Designing a minibinder against a bacterial 8-oxo-dGTP diphosphatase

This site on a bacterial 8-oxo-dGTP diphosphatase poses a problem of mixed chemistry. One loop presents a tyrosine among small residues, another sets a valine beside arginines, and acidic and basic side chains lie close together nearby. A binder has to cover the nonpolar surfaces while compensating the polar groups for the water it displaces.

The target sequence is: MKISAAIVIEQHKILICQRAGYGSCANLWEFPGGKLEPGETLEECAIRECEEELGIHLKIEKQLAVSTYRYPDREVEITFFLAKRTSGDPVRRVHQKICWVFPSELSNYTFCPADEEIIRQLSNVTL

The starting design is a helical minibinder of 82 residues: SSKKRRKAFKKALKLQKKELEAQGVPVSINPEAQVPADVEEEDLEILINQFKVLLVDDGMSRKEAKKQKKKLKKEVKKELAQ

In silico complex, binder last:
């Protein structure tokens, strides 16, 4: 399964989202994104998912990382893009909570297992 | 009320999961796990929207998942009317 996610940075803070309280990774934190659809690029997927889930428009700056994680029922490959918000205010369409956090604060949140590697990378770099 | 909304959502979700499984569509969603105790009106829409996301993650097409989300919303309204 190919997934595209956005590391949205604004004023040194990163946008993070809490998943709803049922289904996979219920109540865990994630970066916004979703499953790649036929006929789109990974960048288009990240842009579309952030528009759909949060109502924000993005400018993709670069591909930051690719992570693979094996859940019991599937293997996911997540491509993370560094992005800037160009318009829109984030709204809770599918998420319980939405937060802007400094990289040093990421350890205060329990993330989906597939996001743990990018968290370590973000904690070790200056953005 | 928040309690009534929670019950209606859970009941509707169970019914729709049962229907999908009867059609041979695997559904990994557990409607009993982790549904918040308090469900305000805004939260109900978020829970319904998440259903589409989870179905797409399980391999359903976006078109079919949207149809299933609409069915869930309709069933939730029906349960709330009782």

All structures and binding outcomes here come from computation, and none has been measured. Each variant makes one substitution in the working design, meaning the best binder so far, and is compared with it.

Variant 1. Serine in place of Leu54, in the binder's second helix, is predicted to diminish binding. Leucine rests against target Tyr22 and Gly23, whereas serine only grazes Gly23. A small polar side chain probably covers this stretch of loop too poorly, and the leucine stays.

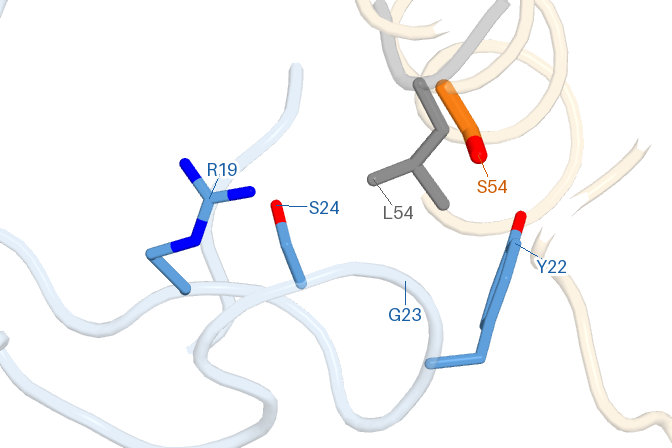
Serine (orange) in place of binder Leu54 (gray), with target Arg19, Tyr22, Gly23 and Ser24 in blue. Here and below, any dashes link polar atoms that lie close in one sampled model; the discussion ignores those that don't recur across predictions.

Variant 2. Phenylalanine in place of Leu72, in the binder's third helix, is predicted to boost binding. Leucine has no lasting contact with the target, while the larger ring just reaches target Tyr22. So light a touch hardly explains the gain, and better packing within the binder may contribute. Phe72 enters the working design.

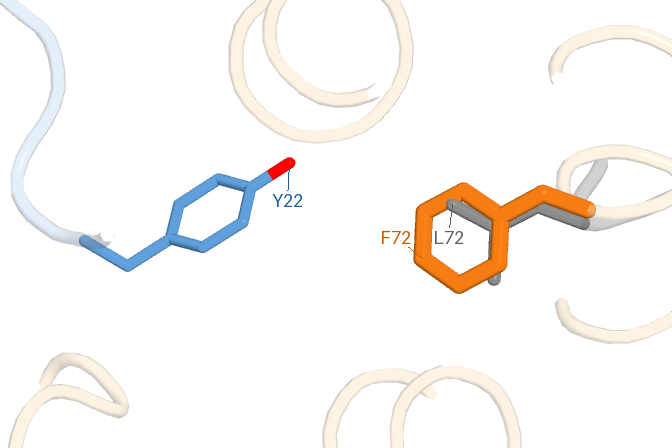
Phenylalanine in place of binder Leu72, with target Tyr22.

Variant 3. With isoleucine in place of Val56, in the binder's second helix, predicted binding diminishes sharply. Both residues lie against target Lys35, and isoleucine adds a backbone hydrogen bond to it. Elsewhere, the binder gains contacts with target Arg92 but loses those from Ile29 and Phe51 to target Tyr22 and from Ile46 to target His95. The substitution may shift how the whole binder sits, and it is dropped.

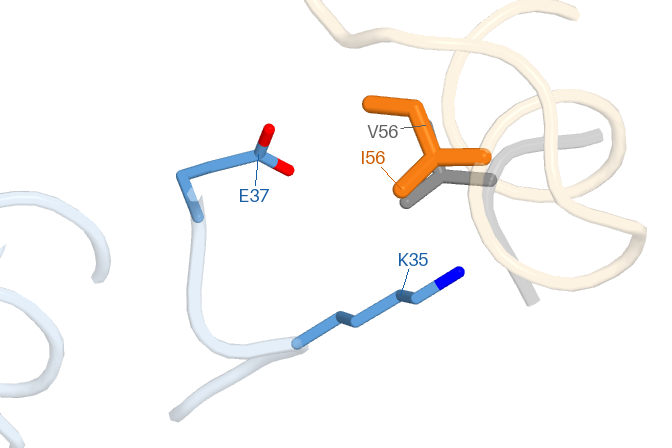
Isoleucine in place of binder Val56, with target Lys35 and Glu37.

Variant 4. Glutamate in place of binder Val56 is predicted to diminish binding greatly. Contact with target Lys35 gives way to a negative charge near target Glu37, itself negative. Although new hydrogen bonds form elsewhere, binder Phe9 and the backbone of Leu47 lose their hold on target Tyr22. In this working design, accommodating glutamate seems to disturb the fit around the tyrosine, so valine stays.

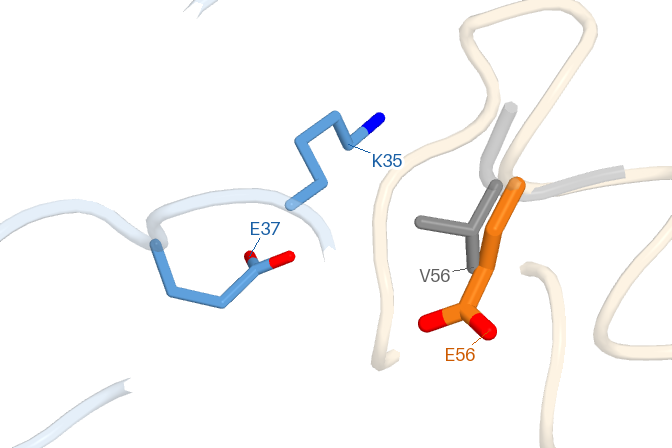
Glutamate in place of binder Val56, with target Lys35 and Glu37.

Variant 5. Proline in place of Leu13, in the binder's first helix, is predicted to diminish binding severely. Leucine sits against target Tyr22, but the proline variant cannot be placed reliably on the target. Proline lacks the amide hydrogen that helical hydrogen bonding needs, so it plausibly distorts the helix as well as removing a nonpolar contact. Leu13 is retained.

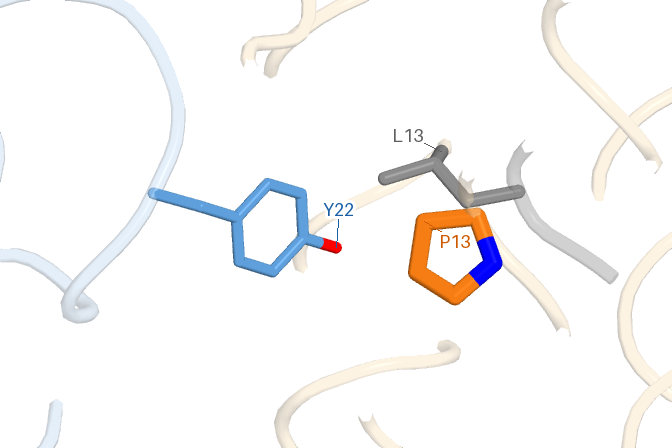
Proline in place of binder Leu13, with target Tyr22.

Variant 6. Alanine in place of Glu42, in the binder's second helix, leaves predicted binding essentially unchanged. Glutamate's salt bridge with target Arg92 disappears, and alanine makes no persistent contact. The bridge appears dispensable, perhaps because binder Asp43 also pairs with that arginine, or because new contacts with target Tyr22 and Val94 compensate. The working design keeps Glu42.

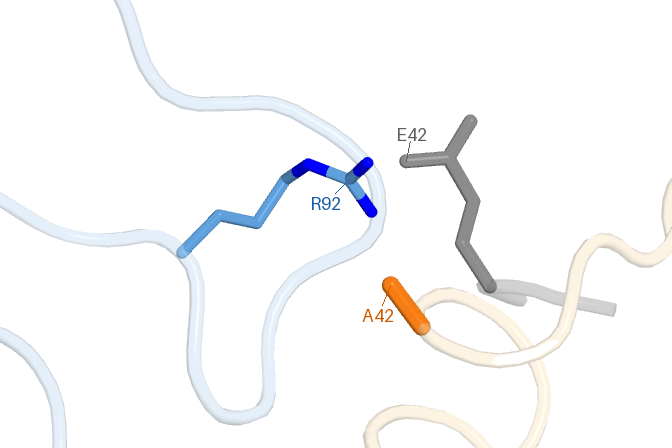
Alanine in place of binder Glu42, with target Arg92.

Variant 7. Arginine in place of binder Leu54 is predicted to diminish binding. Leucine's close contact with target Tyr22 and Gly23 becomes a glancing one with Gly23 and Ser24, and binder Ile29 and Phe51 also lose contacts with the tyrosine. A long, charged side chain seems ill suited to lying against this loop, and it is not kept.

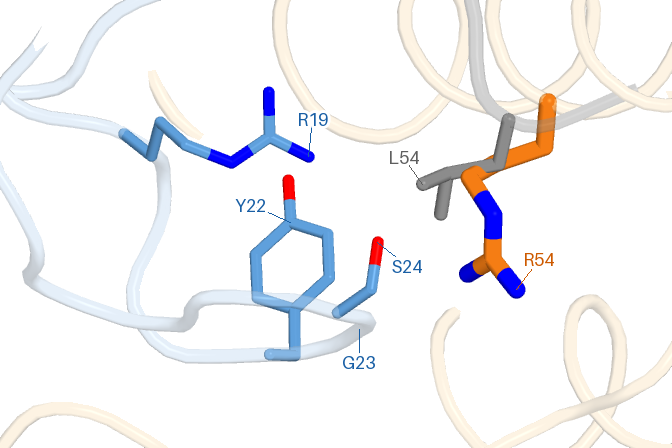
Arginine in place of binder Leu54, with target Arg19, Tyr22, Gly23 and Ser24.

Variant 8. With arginine in place of binder Glu42, binding is predicted to diminish steeply. The new side chain still meets target Arg92, but a salt bridge has become an encounter between positive residues. The backbone hydrogen bond from binder Phe51 to target Tyr22 also goes. Since alanine is tolerated here, the added charge or bulk is a likelier cause than the missing bridge. Glu42 stays.

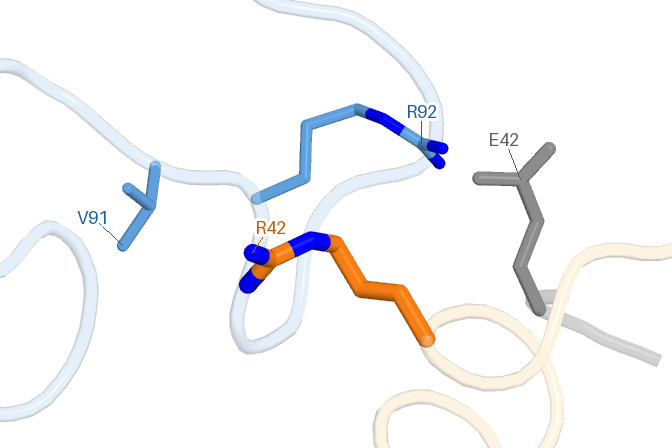
Arginine in place of binder Glu42, with target Val91 and Arg92.

Variant 9. Valine in place of binder Leu54 is predicted to boost binding. It preserves the contact with target Tyr22 and Gly23 using a shorter side chain. In the binder's loop, Ser28 now hydrogen-bonds to the backbone of target Ser24, and Asn30 pairs backbone to backbone with target Tyr22. Valine may let these loops settle together, outweighing losses that include the salt bridge from binder Lys52 to target Glu52. Val54 is carried forward.

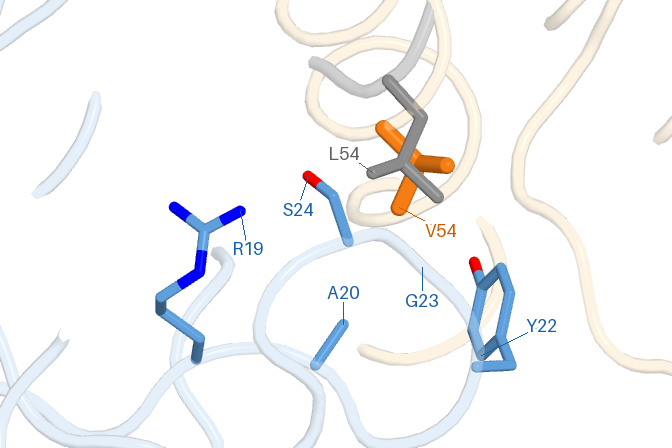
Valine in place of binder Leu54, with target Arg19, Ala20, Tyr22, Gly23 and Ser24.

Variant 10. Threonine in place of binder Val54 is predicted to diminish binding greatly. It only brushes target Tyr22 and Gly23, and the hydrogen bonds from binder Ser28 and Asn30 vanish. Threonine has nearly valine's shape, with a hydroxyl replacing a methyl, so the comparison suggests that this position needs to be nonpolar. Valine remains.

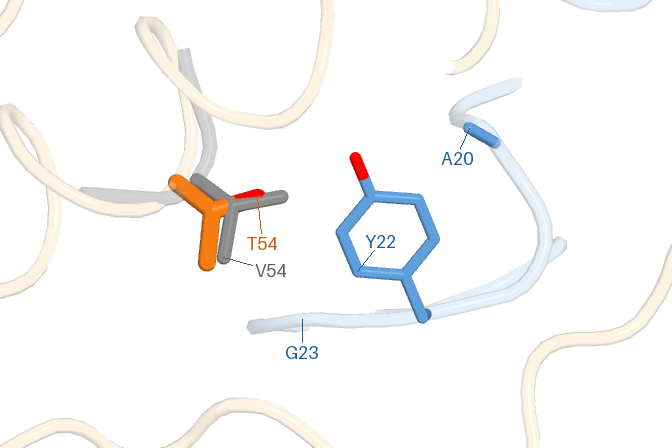
Threonine in place of binder Val54, with target Ala20, Tyr22 and Gly23.

Variant 11. Glutamate in place of binder Val56, now alongside Val54, is predicted to boost binding. Again it gives up contact with target Lys35 and approaches the like charge of target Glu37. This time the backbone of binder Met60 hydrogen-bonds to Lys35, and binder Phe9 and Leu47 keep their contacts with target Tyr22, though Ile29 loosens. These differences may offset the repulsion. Only position 54 separates this sequence from variant 4, showing how a nearby residue can reverse a substitution's predicted effect. Glu56 joins the working design.

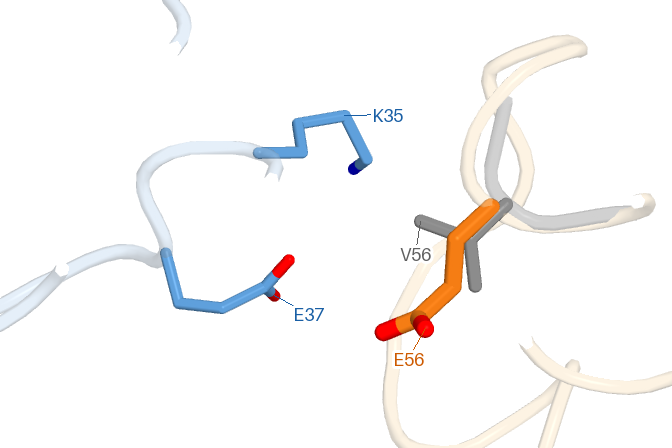
Glutamate in place of binder Val56, with target Lys35 and Glu37.

Variant 12. Serine in place of Leu47, in the binder's second helix, diminishes predicted binding by a wide margin. The backbone hydrogen bond to target Tyr22 survives, but binder Ala33 loses contact with that tyrosine. Leucine's side chain may support the binder's structure around it, a role that direct contacts would not reveal. Leu47 is kept.

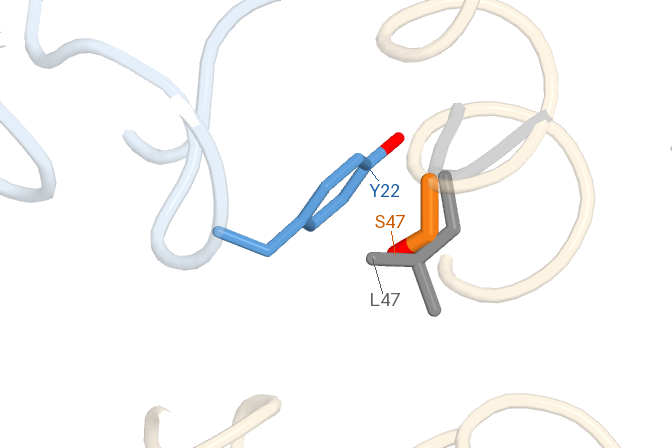
Serine in place of binder Leu47, with target Tyr22.

Variant 13. Glutamate in place of Arg62, in the binder's third helix, is predicted to diminish binding drastically. Arginine lies along target Glu37 and Arg48, despite the latter's like charge, and forms a salt bridge with target Glu52. The variant has no dependable modelled placement, but repulsion from the target's glutamates is a reasonable explanation. Arginine stays.

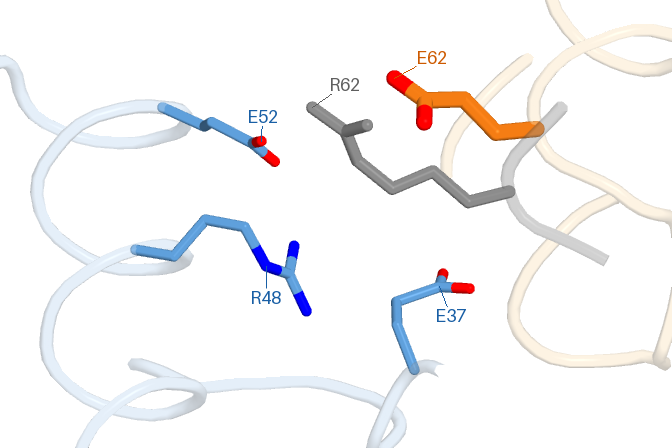
Glutamate in place of binder Arg62, with target Glu37, Arg48 and Glu52.

Variant 14. With tyrosine in place of Ile29, in the loop after the binder's first helix, predicted binding diminishes strongly. The ring makes fuller contact with target Tyr22 than isoleucine's light touch, yet neighbouring binder Ser28 loses both its hydrogen bond and its packing with target Ser24. The extra bulk probably displaces the binder's loop, and Ile29 is retained.

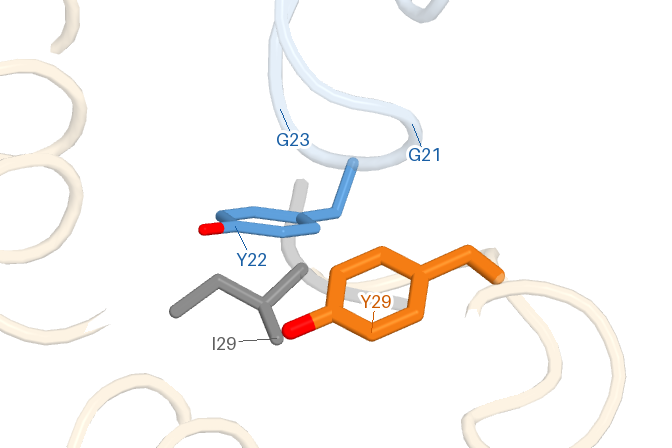
Tyrosine in place of binder Ile29, with the old binder overlaid on the new pose and target Gly21, Tyr22 and Gly23 shown.

Variant 15. Methionine in place of Phe9, in the binder's first helix, is predicted to diminish binding greatly. Phenylalanine presses against target Tyr22, while methionine finds no stable partner on the target. Binder Gln34 gains contact with the tyrosine, but the Ser28 and Asn30 hydrogen bonds are lost. A rigid aromatic ring may organize this region better than a flexible chain. Phe9 stays.

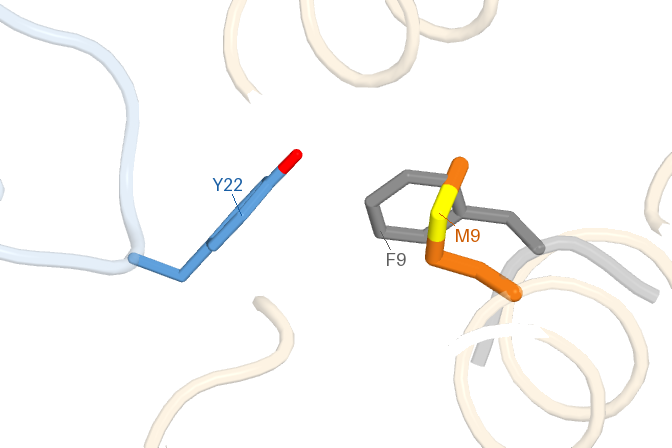
Methionine in place of binder Phe9, with target Tyr22.

Variant 16. Leucine in place of binder Arg62 is predicted to diminish binding. It maintains contact with target Glu37 but loses target Arg48 and the salt bridge to target Glu52. A nonpolar side chain apparently reproduces only part of arginine's contribution, so the working design is unchanged.

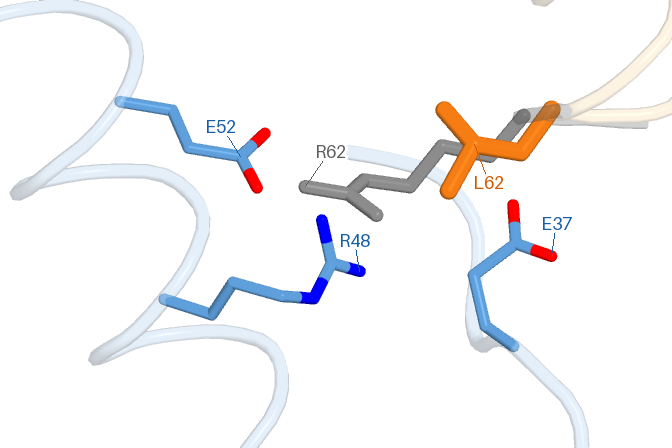
Leucine in place of binder Arg62, with target Glu37, Arg48 and Glu52.

Variant 17. Tyrosine in place of binder Arg62 sharply diminishes predicted binding. It loses the same interactions as leucine and merely skims target Glu37. The stiff ring seems to supply neither arginine's charge nor its fit, and Arg62 remains.

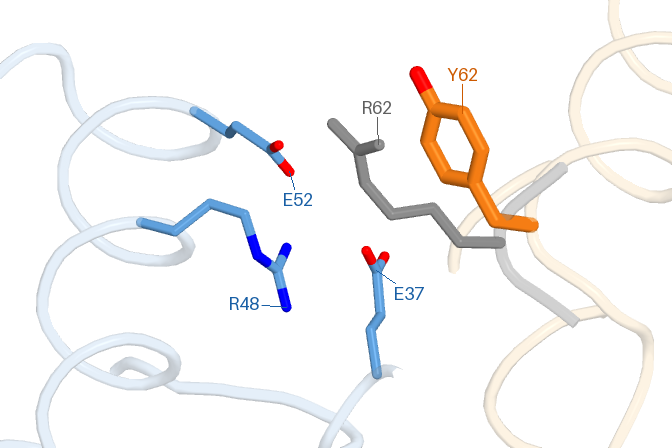
Tyrosine in place of binder Arg62, with target Glu37, Arg48 and Glu52.

The best design overall is variant 11, which combines Val54, Glu56 and Phe72. It is predicted to bind far better than the starting design, and its interface is modelled with confidence.

Its sequence is: SSKKRRKAFKKALKLQKKELEAQGVPVSINPEAQVPADVEEEDLEILINQFKVVLEDDGMSRKEAKKQKKKFKKEVKKELAQ

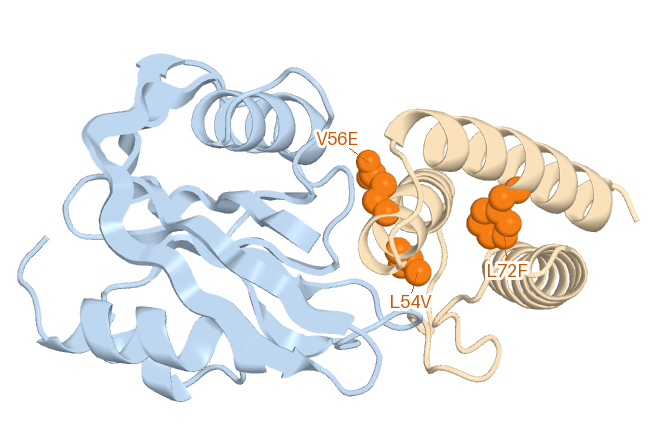
The whole final complex, with the target in pale blue, the binder in pale orange and the side chains that differ from the start as orange spheres.

The predictions favor a binder that surrounds target Tyr22 with nonpolar side chains: aromatic Phe9, helix-compatible Leu13 and compact Val54, with Phe72 at the edge. Binder Ser28, Asn30, Leu47 and Phe51 add hydrogen bonds to the same target loop, an arrangement that the side chains of Ile29 and Leu47 appear to support. Binder Ile46, Gln50 and Val53 cover target Val94, while Asp43 and Asp57 pair with target Arg92 and Arg19, respectively, although no variant tests these positions. At binder position 62, arginine, with its bridge to target Glu52, is favored over every replacement tried.

In the binder, the predictions argue against polar or charged residues at position 54, proline at 13, methionine at 9, a bulky ring at 29 and a small polar residue at 47. Position 42 can lose its negative charge, but arginine there is best avoided. Position 56 depends on its surroundings: isoleucine and glutamate both fare poorly alongside Leu54, whereas glutamate is favored once Val54 is present.